# Side-chain replacements in a nanobody against a Lactobacillus BppU N-terminal domain-containing protein

Target sequence: MINRIILDLSKKNNSLNEIIRLRQGENNSTEIQATVTANNQVYDLGGSAVELHMKKPDYEVYVEKATINNNEIICKLTSDAVKFAGKATAYFQITNKNSVVTTEDFKLDILPALNPVKKKDPNEPQPIDLQILK

Starting nanobody: QVQLQESGGGLVQAGGSLRLSCAASGNGLRGAVMGWYRQAPGKEREFVASILRLGTTFYADSVKGRFTISRDNAKNTVYLQMNSLKPEDTAVYYCAVTRPEFGDDDGPETYWGQGTQVTVSS

The two are predicted to dock like this:
């Protein structure tokens, strides 16, 4: 499933991008194709490296490599990115020798699976899954 | 706030090696870009190398093949291995950490170390 979005660097613009919806635990089945703009012009990604930065529903920041194809950012979301159900916020970090810039935020809505994967923290007590009791 | 602690500078003969270290502390460092800049007397600060969270690196042409940047994400520490040093590498070397922020209207913020002197004698 391909989600095409337009992301501006100025962050002063209100984005009307649709919320990207997917199911918890999916792997490489959801793809983001992003065009980056600045000053009403397509931003040139040449010579850059791109990372997805995502605040997951458990509030941990997740970082994943993205690629560039035909001056678009291509990002296939792995199961680690969508491990927990809920709302997530993300942006792309675009880096080269001369600069580090970030796009405006876009939103994801991660739908619950029947057997949700819990947050992995080796020191965290294991919670009881109360979703089954409802 | 981000605090940076640099070490490893000093005096070395041409052809020698040094290893710089910079330990970062503070919030929001997980996605940070870490790097090194240098400034010789009477010159502008110039880019040396940077490394992204996932290990992608960039180098200035003048140091490519001689310098190697690396990071330890568990310690929030960036390293610069400088080999085959030349007198023109003489400068104050500054650690730089650029912290990305969600919802920040001003974009990523860069924090600078105090600098460590590297002197390469001929």
């Amino acid at each position: 499933m391909i989600n095409r979005i337009i992301l501006d660097l100025s962050k002063k613009n209100n984005s009307l991008n649709e919320i990207i919806r997917l199911r918890q635990g999916e792997n490489n089945s959801t793809e983001i194709q992003a065009t980056v703009t600045a000053n009403n012009q397509v931003y040139d990604l040449g010579g850059s490296a791109v990372e997805l930065h995502m605040k997951k529903p458990d509030y941990e920041v997740y970082v994943e490599k993205a690629t560039i194809n035909n001056n678009e950012i291509i990002c296939k979301l792995t199961s680690d990115a969508v491990k927990f159900a809920g709302k997530a916020t993300a942006y792309f970090q675009i880096t080269n020798k001369n600069s580090v810039v970030t796009t405006e935020d876009f939103k994801l809505d991660i739908l619950p699976a029947l057997n949700p994967v819990k947050k992995k923290d080796p020191n965290e007590p294991q919670p009881i899954d109360l979703q089954i009791l409802k | 706030q981000v605090q940076l602690q640099e070490s490893g500078g000093g005096l070395v003969q041409a052809g020698g090696s040094l290893r710089l270290s910079c330990a970062a502390s503070g919030n929001g460092l997980r996605g940070a870009v870490m790097g090194w800049y240098r400034q010789a007397p009477g010159k502008e600060r110039e880019f040396v190398a940077s490394i992204l969270r996932l290990g992608t690196t960039f180098y200035a042409d003048s140091v490519k093949g001689r310098f190697t940047i690396s990071r330890d994400n568990a310690k929030n520490t960036v390293y610069l291995q400088m080999n085959s040093l030349k007198p023109e590498d003489t400068a104050v070397y500054y650690c730089a950490v650029t912290r990305p922020e969600f919802g920040d209207d001003d974009g990523p913020e860069t924090y600078w170390g105090q600098g460590t002197q590297v002197t390469v004698s001929s």

The site is mostly strand surface on this BppU N-terminal domain-containing protein. The binder's CDR2 lies along target A49, E51, V63–K65 and T95–K97, while CDR1 reaches target V61. CDR3 covers target H53–K55, T89–Y91, V100 and T102, and meets target D105 in a loop. Numbering is sequential along each chain, with no antibody scheme applied.

All structures and binding effects here are computed, not measured. Each step modifies the current lead, initially the starting nanobody, and is compared with it.

## CDR2 and nearby loop positions

Step 1, G31→S + F58→N, ranks worse. Binder S31 gains hydrogen bonds to target H53 and Q93, which glycine only grazed. However, F58 lay against target A49, T95, N96 and K97, and asparagine keeps only K97. Binder R30 and Y59 also lose hydrogen bonds, and T56 leaves target A49. The lost ring plausibly outweighs the new bonds, though the replacements are not separated.

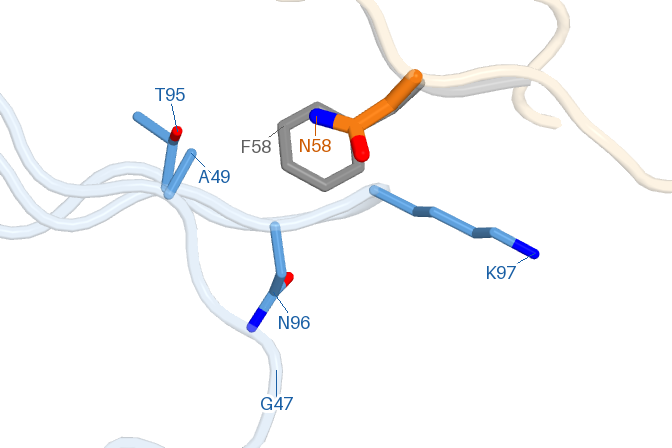
F58→N beside target A49, T95, N96 and K97, with the old side chain gray, the new one orange and target residues blue. These views use one predicted model apiece and draw its polar contacts as dashes; a bond that most other predictions lack is treated as absent in the text.

Step 2, L54→W, ranks far worse. The binder's leucine rests against target V63, E64 and K65, with a backbone hydrogen bond to target E51. Tryptophan yields no reliable binding pose, so its contacts are unknown; the large ring may not fit.

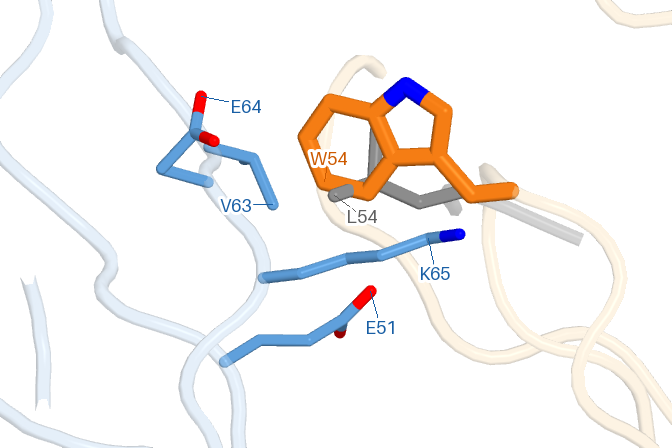
L54→W with target E51, V63, E64 and K65.

In step 3, Y59→I leaves the ranking about level, and the lead stays. Either binder residue bonds to target K97 through its backbone, which probably makes the side chain less important.

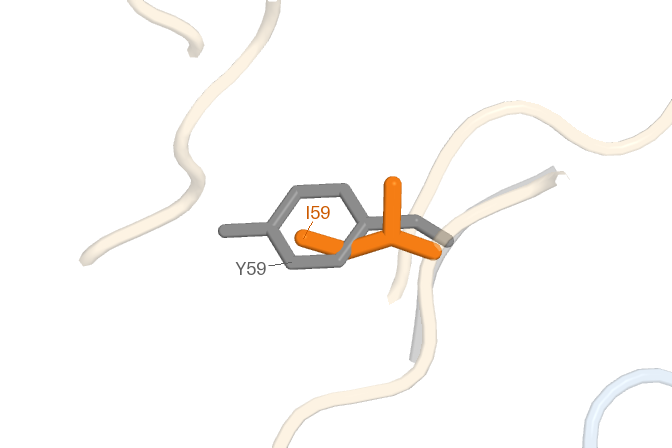
Y59→I, with no target residue near enough to draw.

Step 4, E101→W, is expected to hurt badly. The binder's glutamate only brushes target Y91, and tryptophan finds no stable contact. The pose shifts, and binder G103 loses its backbone bond to target D105. Bulk here may disturb how CDR3 sits.

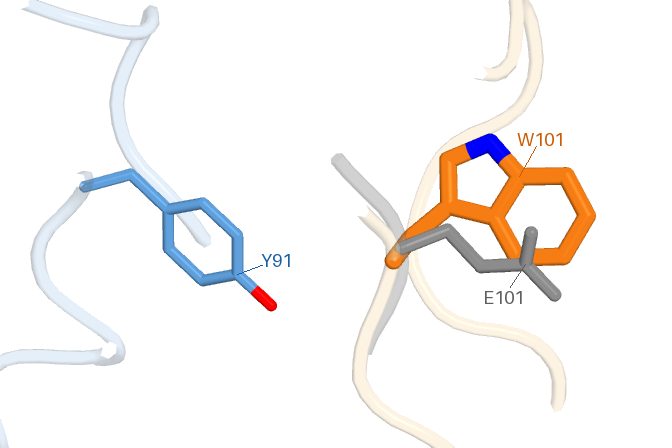
E101→W near target Y91.

Step 5, R30→K + L54→D, is far inferior by the score. Binder K30 keeps arginine's hydrogen bond to the target V61 backbone but not its packing. D54 gives up leucine's contacts and puts a negative charge near target E51. Binder R53, T56 and Y59 also lose their hold on target V63, A49 and K97, respectively. Repulsion and lost packing at 54 are likely causes, though K30 may contribute.

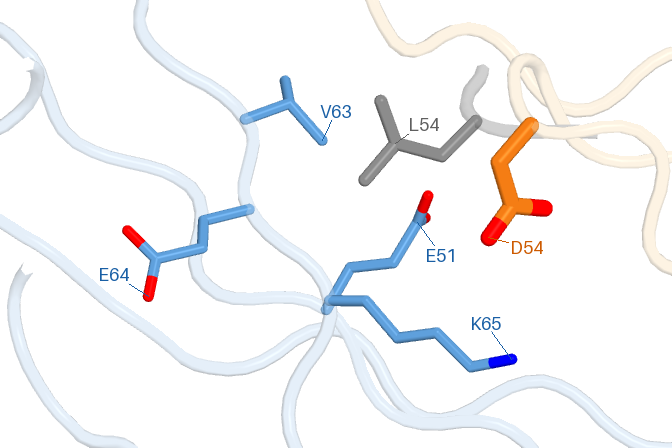
L54→D with target E51, V63, E64 and K65.

Step 6, L54→P + F58→Y, ranks far worse. No dependable pose emerges. Proline lacks a backbone NH and restricts the loop, which could disrupt the bond to target E51, while tyrosine adds a hydroxyl to a well-packed ring. Either could be responsible.

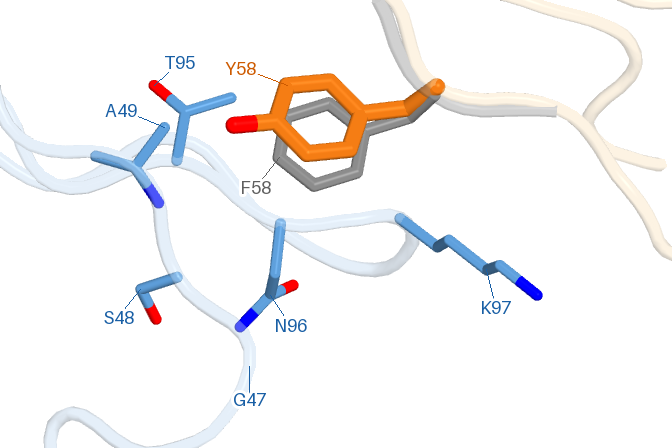
F58→Y laid onto the earlier design's pose, with target A49, T95, N96 and K97.

## CDR3 and the flanking arginines

Step 7, R53→K + D105→G, is expected to hurt. Binder K53 touches target V63 as arginine did, and binder position 105 stays marginal to target K11. Elsewhere, binder P100 gains target H53, but Y59 and G103 lose their backbone bonds to the target. The local contacts do not explain the decline.

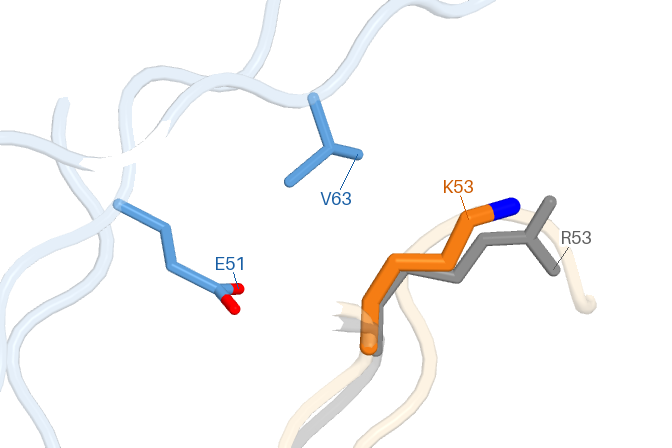
R53→K with target E51 and V63.

In step 8, F102→L ranks worse. The binder's phenylalanine nestles among target H53, M54, K55, V61, T89, A90 and Y91. Leucine reaches only K55 and Y91, and binder G103 loses its bond to target D105. A flat aromatic ring seems to fill this space better.

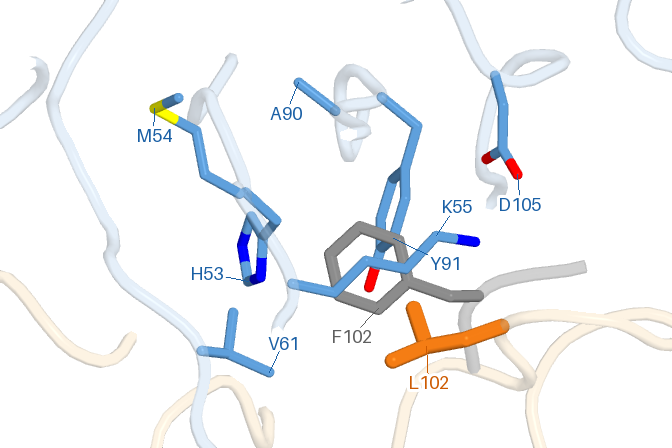
F102→L among target H53, M54, K55, V61, A90 and Y91.

Step 9, R30→S + E101→D, is inferior by the score. Binder S30 hardly reaches target V61, losing arginine's hydrogen bond and packing. D101, like glutamate, only skims target Y91. The contacts point toward position 30, without isolating it.

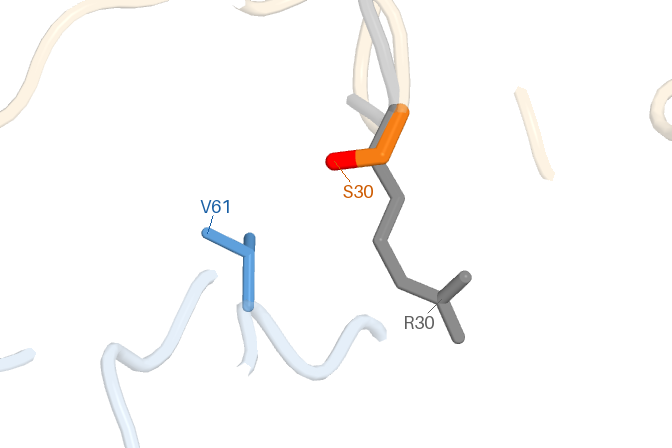
R30→S beside target V61.

Step 10, E101→P, makes little difference to the ranking and is not kept. Proline gains packing against target Y91 and T102, and binder P100 picks up target H53. Meanwhile binder F102 withdraws from target H53, M54 and K55, so gains and losses may cancel.

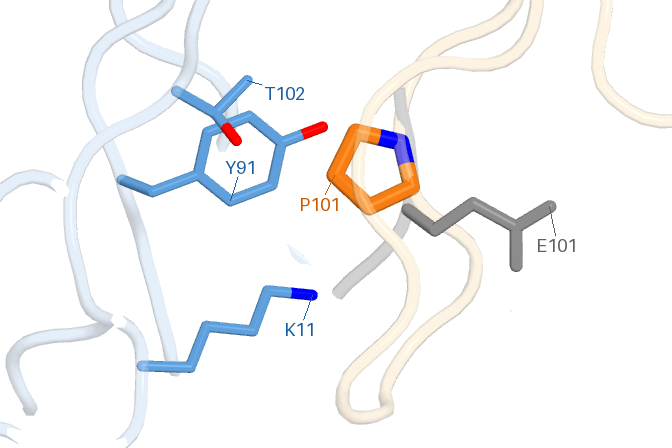
E101→P with target K11, Y91 and T102.

In step 11, F102→Y is expected to hurt. Tyrosine retains only target V61 from phenylalanine's contacts. The bond from binder G103 to target D105 disappears, and binder K64 approaches the like-charged target K97. The hydroxyl may prevent the ring from seating, suggesting that being aromatic is not enough.

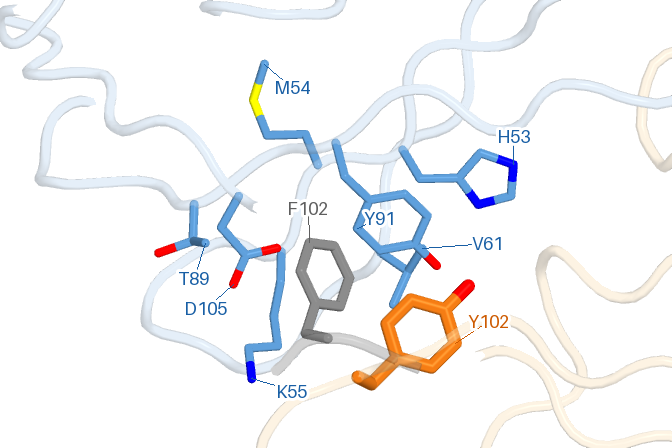
F102→Y with target H53, K55, V61, T89 and Y91.

Step 12, F102→I, ranks worse. Isoleucine touches only target Y91, and binder G103 again loses its bond. Taken with leucine and tyrosine, this suggests that the pocket selects for phenylalanine's shape.

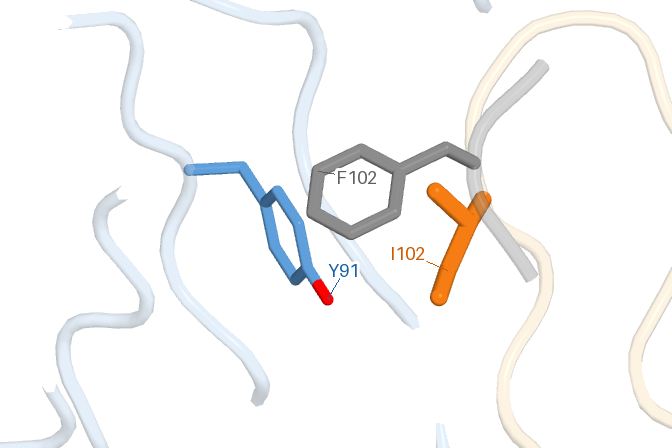
F102→I by target Y91, with the old binder laid onto the new pose.

## The CDR2 hydrophobic pair

Step 13, L54→F + F58→Y, is far inferior by the score. With no trustworthy pose, new contacts cannot be assigned. A poorly fitting ring at binder 54 would agree with the tryptophan result. Y58 appears only alongside changes at 54, so its own effect is unknown.

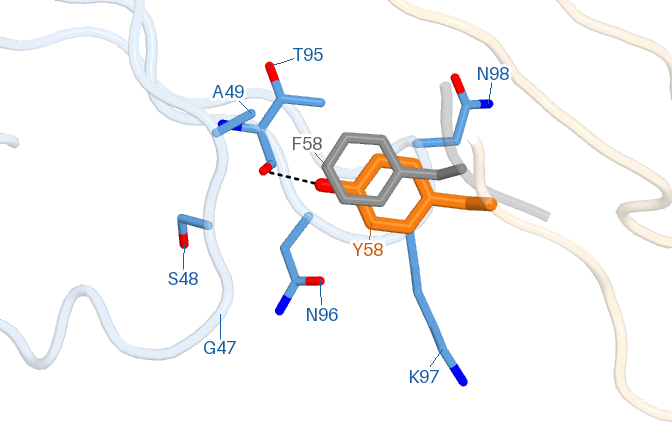
F58→Y with target G47–A49 and T95–N98.

## Around target D105, V61 and E51

Step 14, P100→R, ranks better and becomes the current lead. Proline touched only target Y91. Arginine keeps that packing and adds a backbone hydrogen bond to it. It also packs against and hydrogen-bonds to target T102, bonds to the target T103 backbone, and forms a salt bridge with target D105. Binder L54 gains packing on target E51.

The long, positive side chain seems well matched to this polar strip ending in an acid. That apparently outweighs its nearness to the positive target K11, the loss of binder R30's hydrogen bond, and binder F102's departure from target A90.

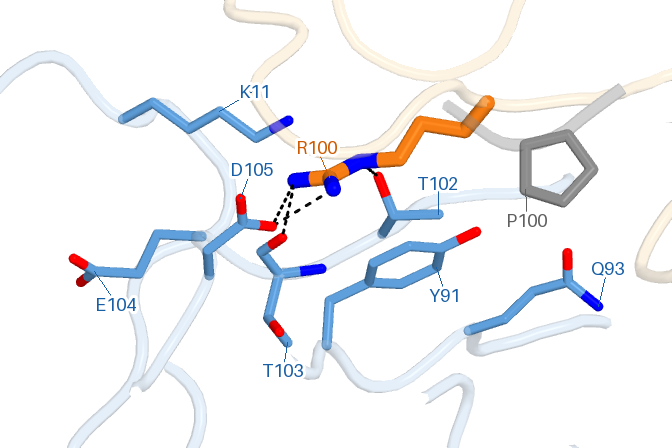
P100→R with target K11, Y91, T102, T103 and D105.

Step 15, R30→H + R53→Y, is superior by the score and is carried forward with R100. Binder H30 keeps the packing on target V61 and restores the hydrogen bond to its backbone. Y53 still lies against target V63 and adds a backbone bond to target E51. Binder L52 gains target A49, while R100 loses its bond to target T103. The rings may settle these loops better than flexible arginines, but neither can be credited alone.

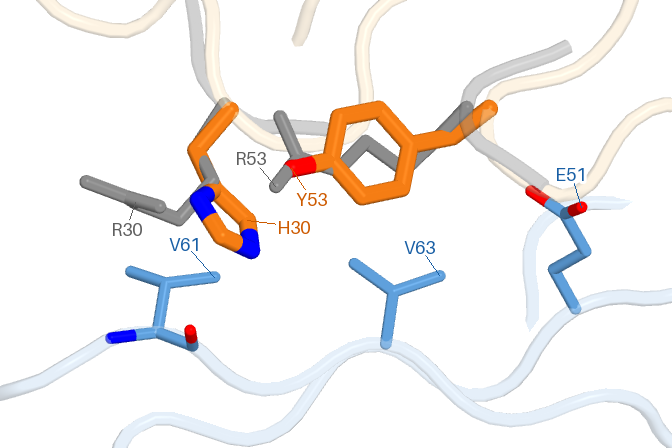
R30→H + R53→Y with target E51, V61 and V63.

In step 16, R100→K ranks about the same, so arginine stays. Lysine preserves the backbone bond to target Y91, the packing on target Y91 and T102, and the salt bridge with target D105. It loses the T102 hydrogen bond but avoids target K11. Binder G103 loses its bond, and V33 gains target T95. The features shared by both basic residues probably matter most.

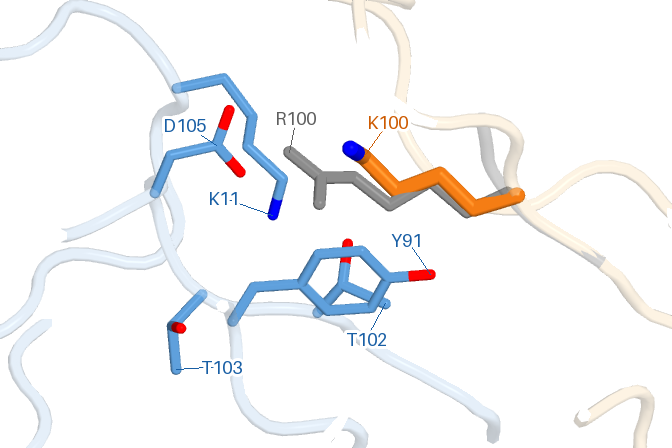
R100→K with target K11, Y91, T102, T103 and D105.

Step 17, G103→N, is essentially tied with the lead and is not adopted. Asparagine keeps the backbone bond to target D105 and adds a hydrogen bond to target K107, while binder R100 regains target T103. The contacts do not show why these extra bonds bring no clear gain.

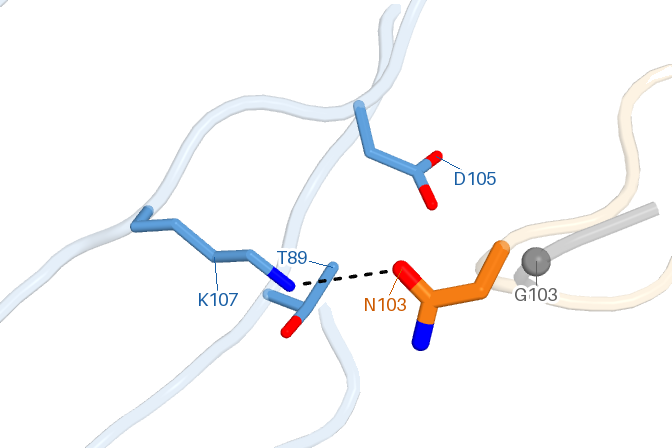
G103→N with target T89, D105 and K107.

## The resulting interface

The best design carries R30→H + R53→Y + P100→R. It ranks far better than the start, and its interface is predicted with confidence.

Final nanobody: QVQLQESGGGLVQAGGSLRLSCAASGNGLHGAVMGWYRQAPGKEREFVASILYLGTTFYADSVKGRFTISRDNAKNTVYLQMNSLKPEDTAVYYCAVTRREFGDDDGPETYWGQGTQVTVSS

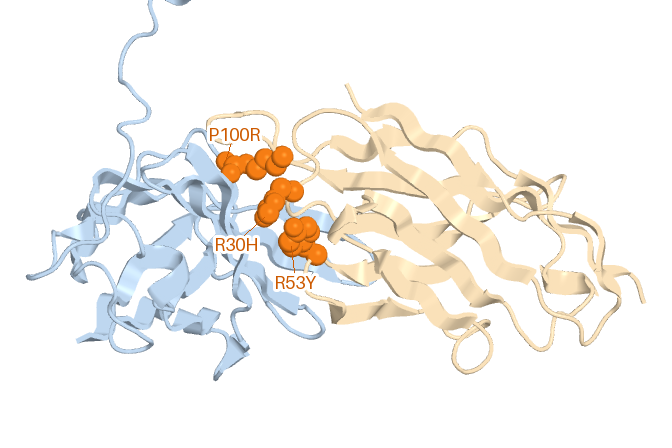
The final complex, with the target pale blue, the binder pale orange and side chains that differ from the start as orange spheres.

The predictions favor a long, positive side chain at binder 100, arginine or lysine, lying across target Y91 and T102 to reach target D105. They favor phenylalanine at binder 102, in the pocket around target H53, K55, V61 and Y91, over leucine, isoleucine or tyrosine.

In CDR2 they favor leucine at 54, against target V63–K65 with its backbone bonded to target E51. Phenylalanine at 58, spanning target A49 and T95–K97, also looks worth keeping, though it is never replaced alone. Binder H30 and Y53 are favored as a pair, combining packing on target V61 and V63 with hydrogen bonds involving backbone atoms.

Binder 59 and 103, which bond through their backbones, tolerate the replacements tried. The predictions argue against tryptophan at binder 54 or 101. On the weaker evidence of paired replacements, they also disfavor an acid, proline or phenylalanine at 54, and a short side chain at 30 that falls away from target V61.